# Side-chain edits in a minibinder against late control gene D protein

The target was late control gene D protein (GPD) from Hyphomicrobiales, possibly a single domain of it. Its binding site comprised several strands and neighbouring loops, including the N-terminal segment.

Target sequence: MKLARYDFTVVRGNNRPITFRFKTGAVGAAEPLDLSGGEIVLTLVSRLGLLRKSTGDADGLTVIPSAGALTWQPTLAESRAIPEGRLSTYEIEWRRPDGSQFTLLRGAITGVGGLADD

Starting minibinder, 83 residues: GPPPVRLRAYILYRTAAGRRRYVRVDRVVPAGSEEDAVRAAVPADAEGLAVAKQVSEDPNDTVMAEGTIDVDDAAGFLEEPDD

Structure prediction before any mutation:
């Protein structure tokens, strides 16, 4: 069963980054989840296709492991490929060197048009 | 008093009966009260909170299309295997 969920918005035609900060531990005392090792994969699926990003590819998905931070920098073309409306889903998976795999976060993505796209 | 901010949060918790539930918060709160608002959105006897949230210093920013999403897994939910 997937544990964490967040639905977020991408402005179509905008390439502003989105950062996820993963933390673990007691509320008020939580520390960054150490994301060292392996590969983190973002998969986005819509009617218009599949987008797959990996921290192993130096292609717009970067990780700062000691900070628990994962940043997706979409290209303009990638942001425009997200359909307008709540029509996309995504998962962030961590594939660890020992062969274990965890879903860190999943949800829906809503595409919204910027003024220039109207 | 503290200026308003917009809080958007998805909260996974376990009920006293052991069931996993989700609740969403999307509202304006006083700055600094975000964690109180998260806790107030779940039953008082809820256990094991995992929270994914974003805060905007613009209380009218209903889009929140950039910035930082904080994912706090106080009950270790992130470490549980799928299925």
């Amino acid at each position: 069963m997937k544990l964490a969920r967040y639905d977020f918005t991408v402005v179509r035609g905008n390439n502003r980054p989105i950062t996820f900060r993963f933390k673990t531990g007691a509320v008020g005392a939580a520390e960054p989840l150490d994301l060292s090792g392996g590969e983190i994969v973002l998969t986005l699926v819509s009617r218009l296709g599949l987008l797959r990003k990996s921290t192993g590819d130096a292609d717009g998905l970067t990780v700062i492991p000691s900070a628990g931070a994962l940043t997706w920098q979409p290209t303009l073309a990638e942001s425009r490929a997200i359909p307008e409306g709540r029509l996309s889903t995504y998962e962030i998976e961590w594939r660890r060197p020992d062969g274990s795999q965890f879903t860190l976060l999943r949800g829906a993505i809503t595409g919204v048009g910027g003024l220039a796209d109207d | 008093g503290p200026p308003p901010v917009r809080l958007r949060a998805y909260i996974l918790y376990r009920t006293a009966a052991g069931r996993r539930r989700y609740v969403r918060v999307d509202r304006v709160v006083p700055a600094g009260s975000e964690e109180d608002a998260v806790r107030a959105a779940v039953p008082a006897d809820a256990e094991g909170l995992a929270v994914a949230k974003q805060v905007s210093e613009d209380p009218n920013d209903t889009v929140m299309a950039e910035g930082t999403i904080d994912v706090d897994d106080a009950a270790g939910f992130l470490e549980e295997p799928d299925d």

In the starting model, binder strand 4 paired with the target backbone at T19, R21 and K23, while the other binder strands faced the target's N-terminal segment. All structures and binding changes were computed, not measured in the laboratory. Each mutant was made from, and compared with, the best design so far, called the baseline.

## 1. D72W

Against the starting design, D72W was predicted to bind better. The aspartate on binder strand 4 had only grazed target K23. Tryptophan lay against target K23, T24, V27 and A30 and hydrogen-bonded to the backbone of G25, as binder D73 now did too. The broad ring probably helped by covering a surface beyond aspartate's reach. This mutant became the baseline.

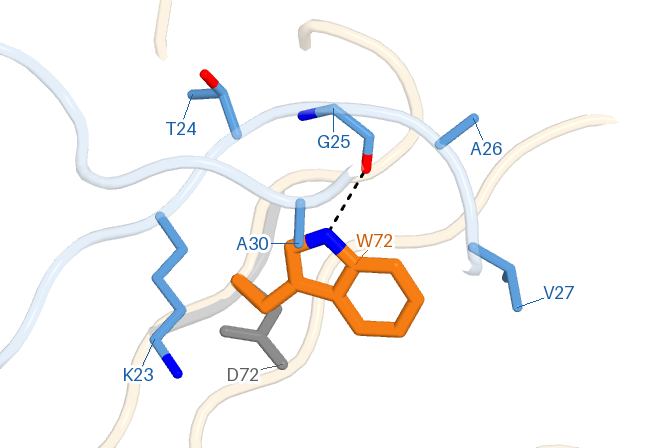
D72W beside target K23, T24, G25, V27 and A30, with the old side chain gray, the new one orange and target residues blue. In every panel, a dashed line is a polar contact in that particular model; only those that persist from model to model count as bonds in the text.

## 2. Y22L

On this prediction, Y22L would leave binding about the same. Tyrosine on binder strand 2 had touched target M1 and hydrogen-bonded to the backbone of L3. Leucine, lacking the hydroxyl, rested against target R5 instead, perhaps an even trade. The edit was not kept.

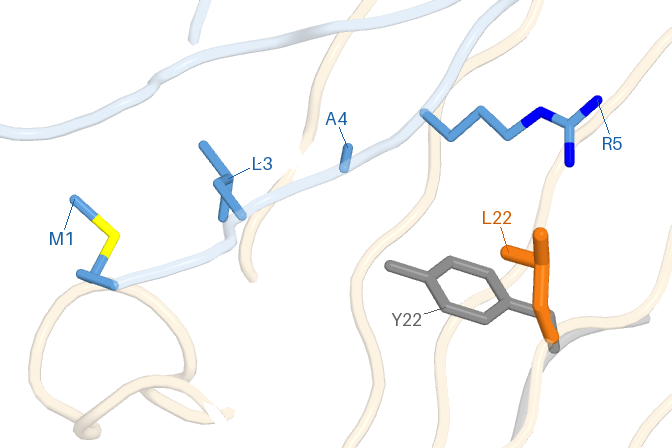
Y22L beside target M1, L3, A4 and R5.

## 3. D70E

D70E did essentially nothing to modelled binding. Aspartate on binder strand 4 had brushed target R21, whereas the longer glutamate formed a salt bridge with target K23. Binder R20 also lost contact with target M1. The baseline stood.

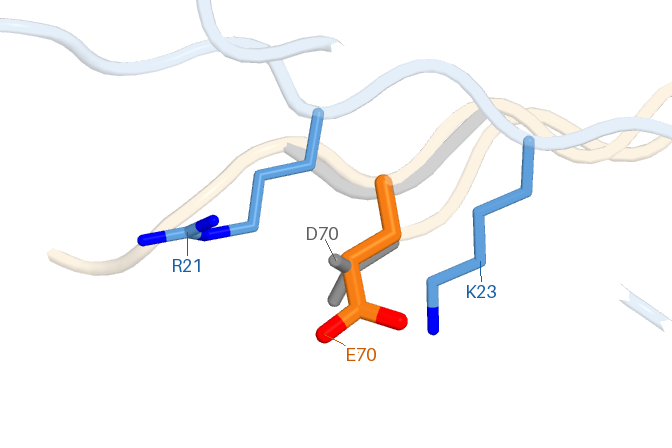
D70E beside target R21 and K23.

## 4. V71A

According to the prediction, V71A bound far worse than the baseline. Valine on binder strand 4 had made backbone hydrogen bonds with target R21 and K23 while nestling against F22 and L105. The mutant could not be placed reliably, suggesting that alanine was too small to fill this hydrophobic patch. Valine was retained.

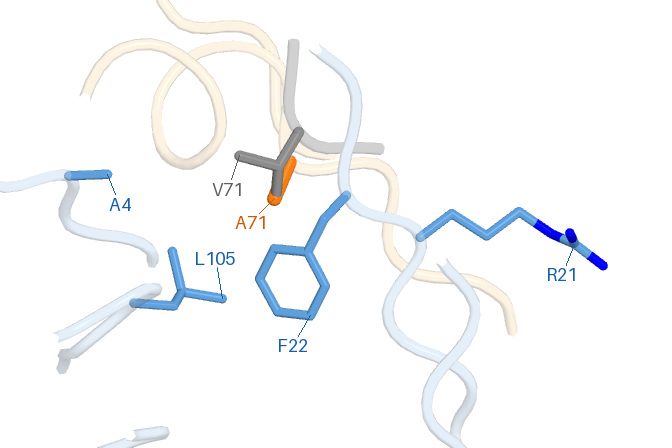
V71A beside target A4, R21, F22 and L105.

## 5. Y22N

Set against the baseline, Y22N was about equivalent in predicted binding. Asparagine gave up the tyrosine's contacts with target M1 and L3 and found no lasting partner, although binder D73 gained contact with target L3. The aromatic ring thus appeared dispensable, but the edit was not adopted.

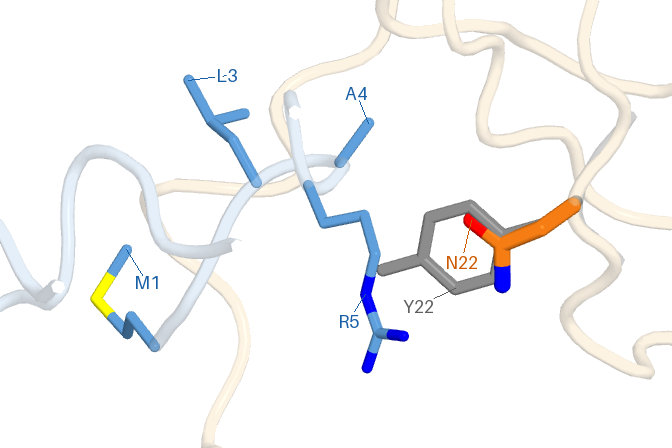
Y22N beside target M1, L3, A4 and R5.

## 6. G48L

The model indicated that G48L would strengthen binding. Neither glycine nor leucine at this position on binder strand 3 made steady contact with the target, so direct contacts did not explain the gain. Elsewhere, binder A50 met target A4, binder L78 met target F102, and the backbone of binder D73 hydrogen-bonded to target T24, while binder W72 lost target A30. Leucine suits a strand better than flexible glycine and may have steadied the sheet. The baseline became D72W+G48L.

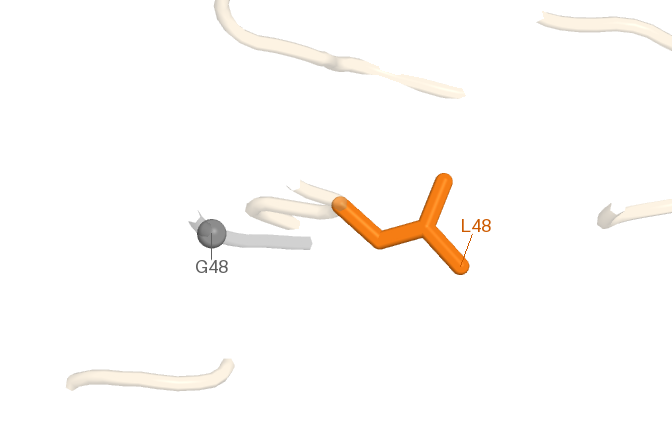
G48L, with no target residue near enough to be drawn.

## 7. D70E

On the new baseline, D70E had essentially no effect on computed binding. Aspartate's salt bridge with target R21 gave way to glutamate's packing and salt bridge with target K23. One charge pair apparently substituted for the other, and aspartate stayed.

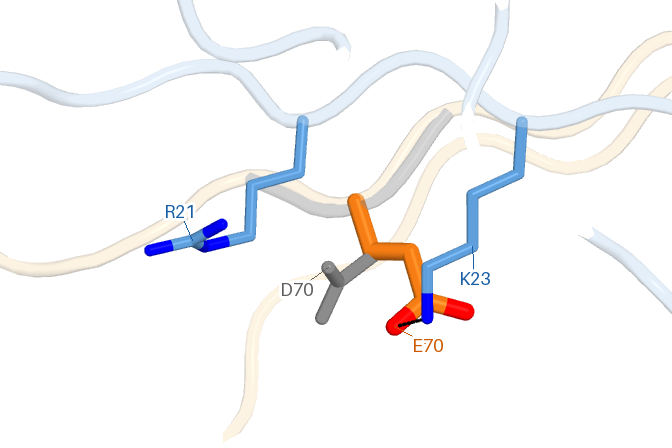
D70E near target R21 and K23.

## 8. Y10I

The Y10I mutant was predicted to bind far worse than the baseline. Tyrosine on binder strand 1 had lain across target R5, Y6 and D7 and hydrogen-bonded to D7. With isoleucine, no dependable arrangement of the complex emerged. A shorter, branched side chain presumably replaced neither the flat ring nor its hydroxyl. The edit was discarded.

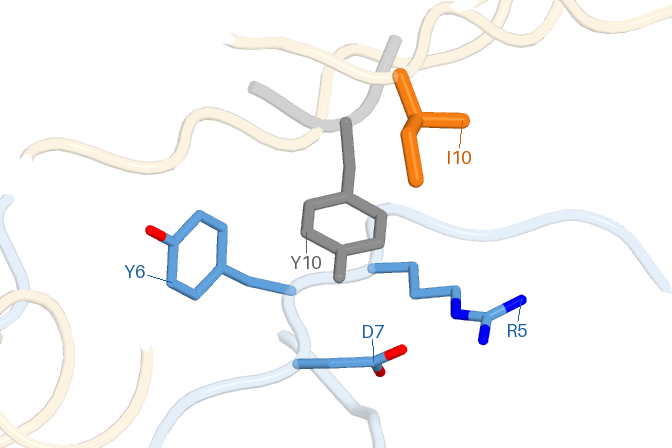
Y10I, laid onto the earlier design's pose, beside target R5, Y6 and D7.

## 9. V71A

Compared with D72W+G48L, V71A came out far worse in predicted binding. The binder adopted a different pose, in which alanine kept neither valine's packing against target F22 and L105 nor its backbone bonds to R21 and K23. Strand pairing therefore seemed to depend on side-chain packing. Valine again stayed.

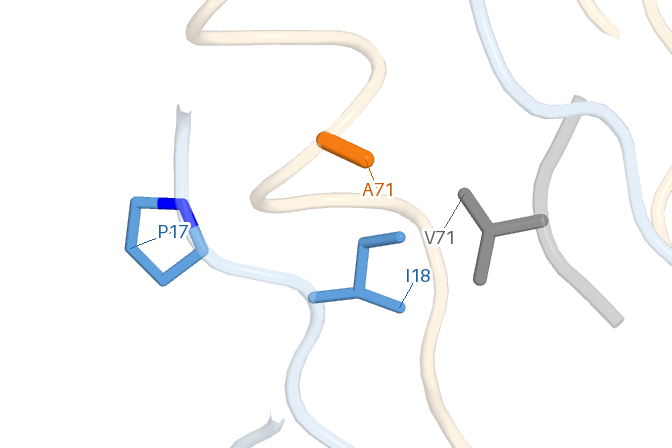
V71A, with the old binder laid onto the mutant's pose, beside target P17 and I18.

## 10. G76Q

On this prediction, G76Q would make binding much weaker. The glycine, in a binder loop, had only skimmed target T24, and glutamine made no stable contact. Losses appeared elsewhere: binder R8, V63 and I69 parted from target Y6, T9 and F8, respectively. The loop may have needed glycine's small size or backbone freedom, although local contacts did not establish this. Glycine was kept.

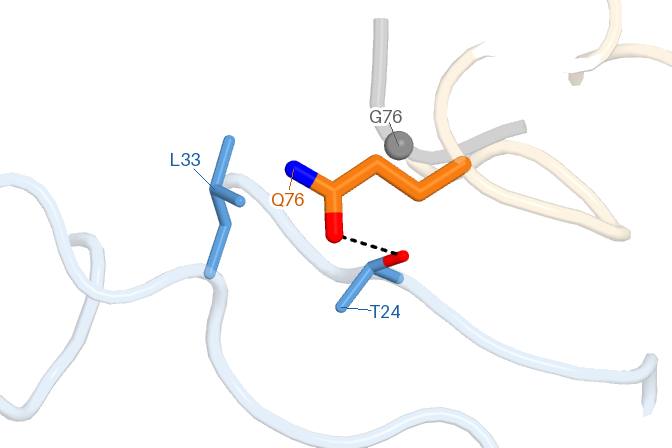
G76Q beside target T24 and L33.

## 11. A74R

A74R changed expected binding very little. Alanine in this binder loop had lightly touched target G25, and arginine made only glancing contact with target T24 and G25. Its extra length probably remained in solvent. The baseline was unchanged.

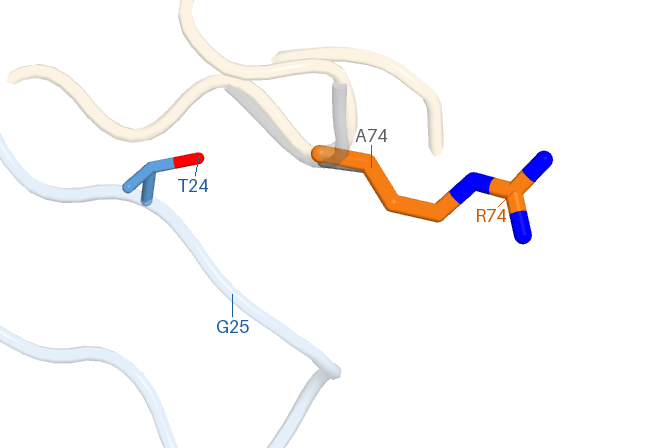
A74R beside target T24 and G25.

## 12. D73F

According to the prediction, D73F bound better than the baseline. Aspartate on binder strand 4 had held target K23 and T24 through its backbone alone. Phenylalanine preserved those hydrogen bonds, added one to the backbone of target G25, and settled against target F22, L33 and L104. This nonpolar cluster plausibly suited a ring better than a charge.

Elsewhere, binder R20 hydrogen-bonded to the backbone of target K2, and binder W72 and D82 gained packing with target G25 and M1, respectively. Binder D70 lost its salt bridge to target R21. The baseline became D72W+G48L+D73F.

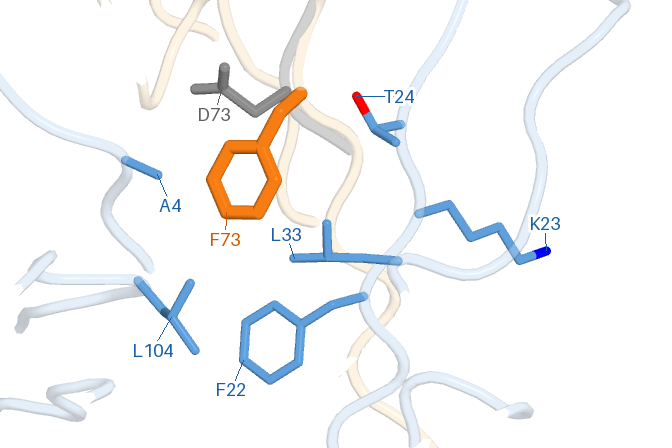
D73F beside target F22, K23, T24, L33 and L104.

## 13. E66P

E66P and the baseline were about level in modelled binding. Glutamate in this binder loop had formed a salt bridge with target R16, whereas proline leaned on target T9 and I18. Binder G67 gained a backbone hydrogen bond with target T19, and binder D70 regained its bridge to target R21, possibly offsetting the loss. The edit was not carried forward.

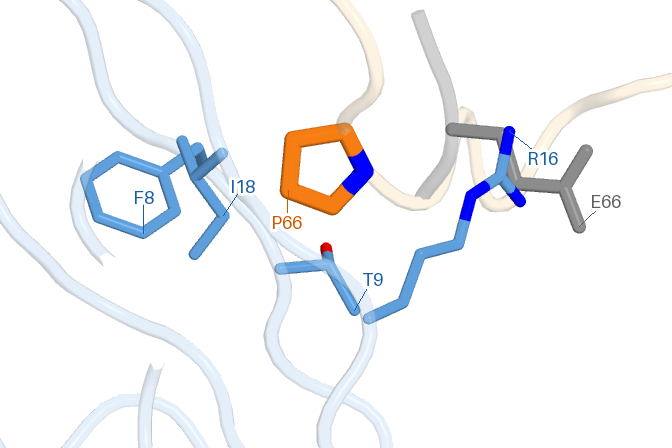
E66P beside target F8, T9, R16 and I18.

## 14. V71K

The model indicated that V71K would weaken binding greatly. Valine had sat against target F22 and L105, but the lysine mutant yielded no trustworthy placement. Burying a charge in that nonpolar patch would probably be costly. The baseline stood.

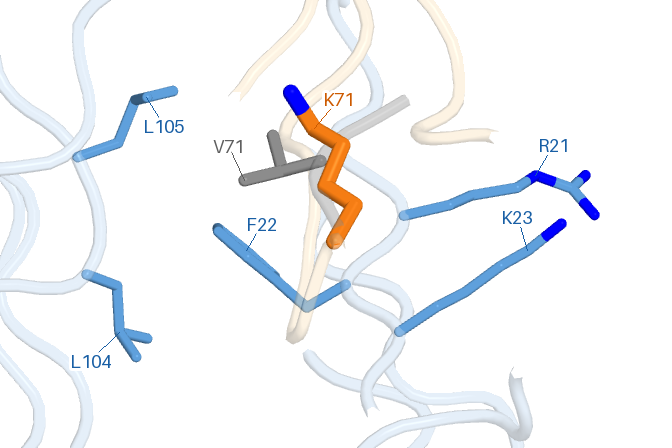
V71K, laid onto the earlier design's pose, beside target R21, F22, K23, L104 and L105.

## 15. P81V

P81V did essentially nothing to predicted binding. Proline near the binder's C terminus had no persistent partner, while valine reached target M1 and L3. Contacts between two chain ends may have been too mobile to matter. Proline was retained.

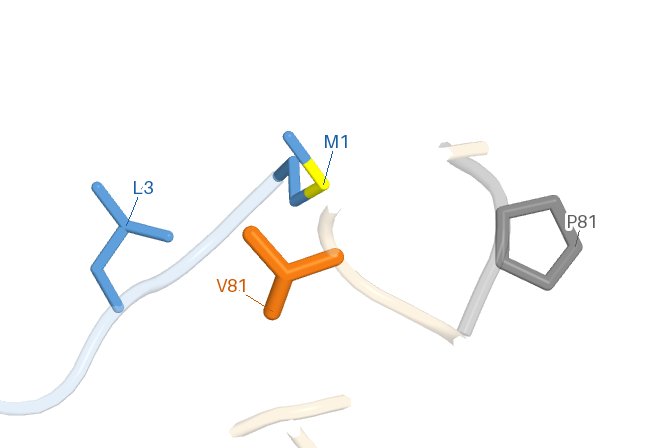
P81V, with the old binder laid onto the mutant's pose, beside target M1 and L3.

## 16. E66V

The E66V mutant was computed to bind far worse than the baseline. The salt bridge to target R16 disappeared and the binder shifted, placing valine against target K23 and V27, and binder L48 against target V27. Binder R8 and V63 lost hold of target Y6 and T9, respectively. Because proline had been tolerated here, the lost charge alone could not explain the result; valine may have favored a different loop shape. The edit was rejected.

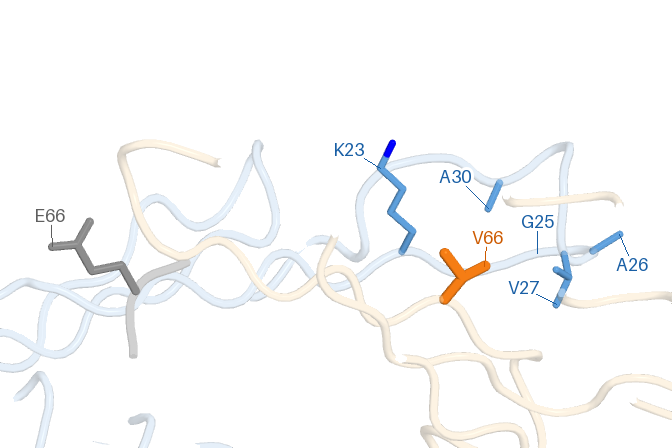
E66V, with the old binder laid onto the mutant's pose, beside target K23, G25, A26, V27 and A30.

## The resulting design

The best design overall was G48L+D72W+D73F, predicted to bind far better than the start.

Final sequence: GPPPVRLRAYILYRTAAGRRRYVRVDRVVPAGSEEDAVRAAVPADAELLAVAKQVSEDPNDTVMAEGTIDVWFAAGFLEEPDD

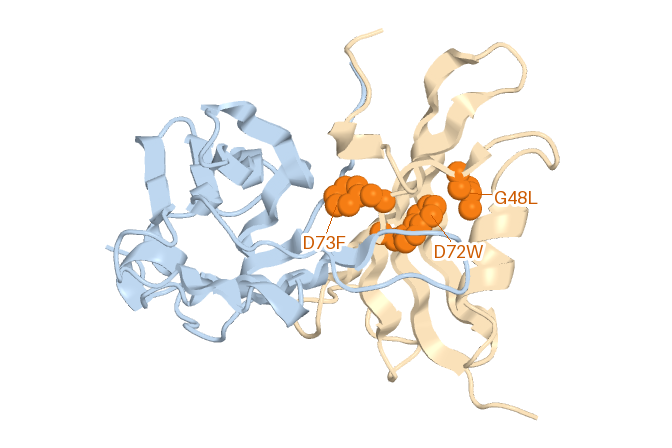
The whole final complex, with the target pale blue, the binder pale orange and side chains differing from the start as orange spheres.

For this target, the predictions favored a binder strand paired with the target backbone from T19 to G25 and carrying nonpolar side chains. Binder I69 lay against target Y6, F8 and F20, and binder V71 against target F22 and L105. Aromatic rings suited binder position 72, over target K23 to V27, and position 73, against target F22, L33 and L104. Binder Y10 appeared to provide a second anchor across target R5 to D7. Away from direct contact, leucine was preferred to glycine at binder position 48.

The predictions argued against alanine or lysine at binder position 71, isoleucine at 10, glutamine in place of glycine at 76, and valine at 66, where glutamate or proline served. The edits tried at binder positions 22, 70, 74 and 81 made little predicted difference.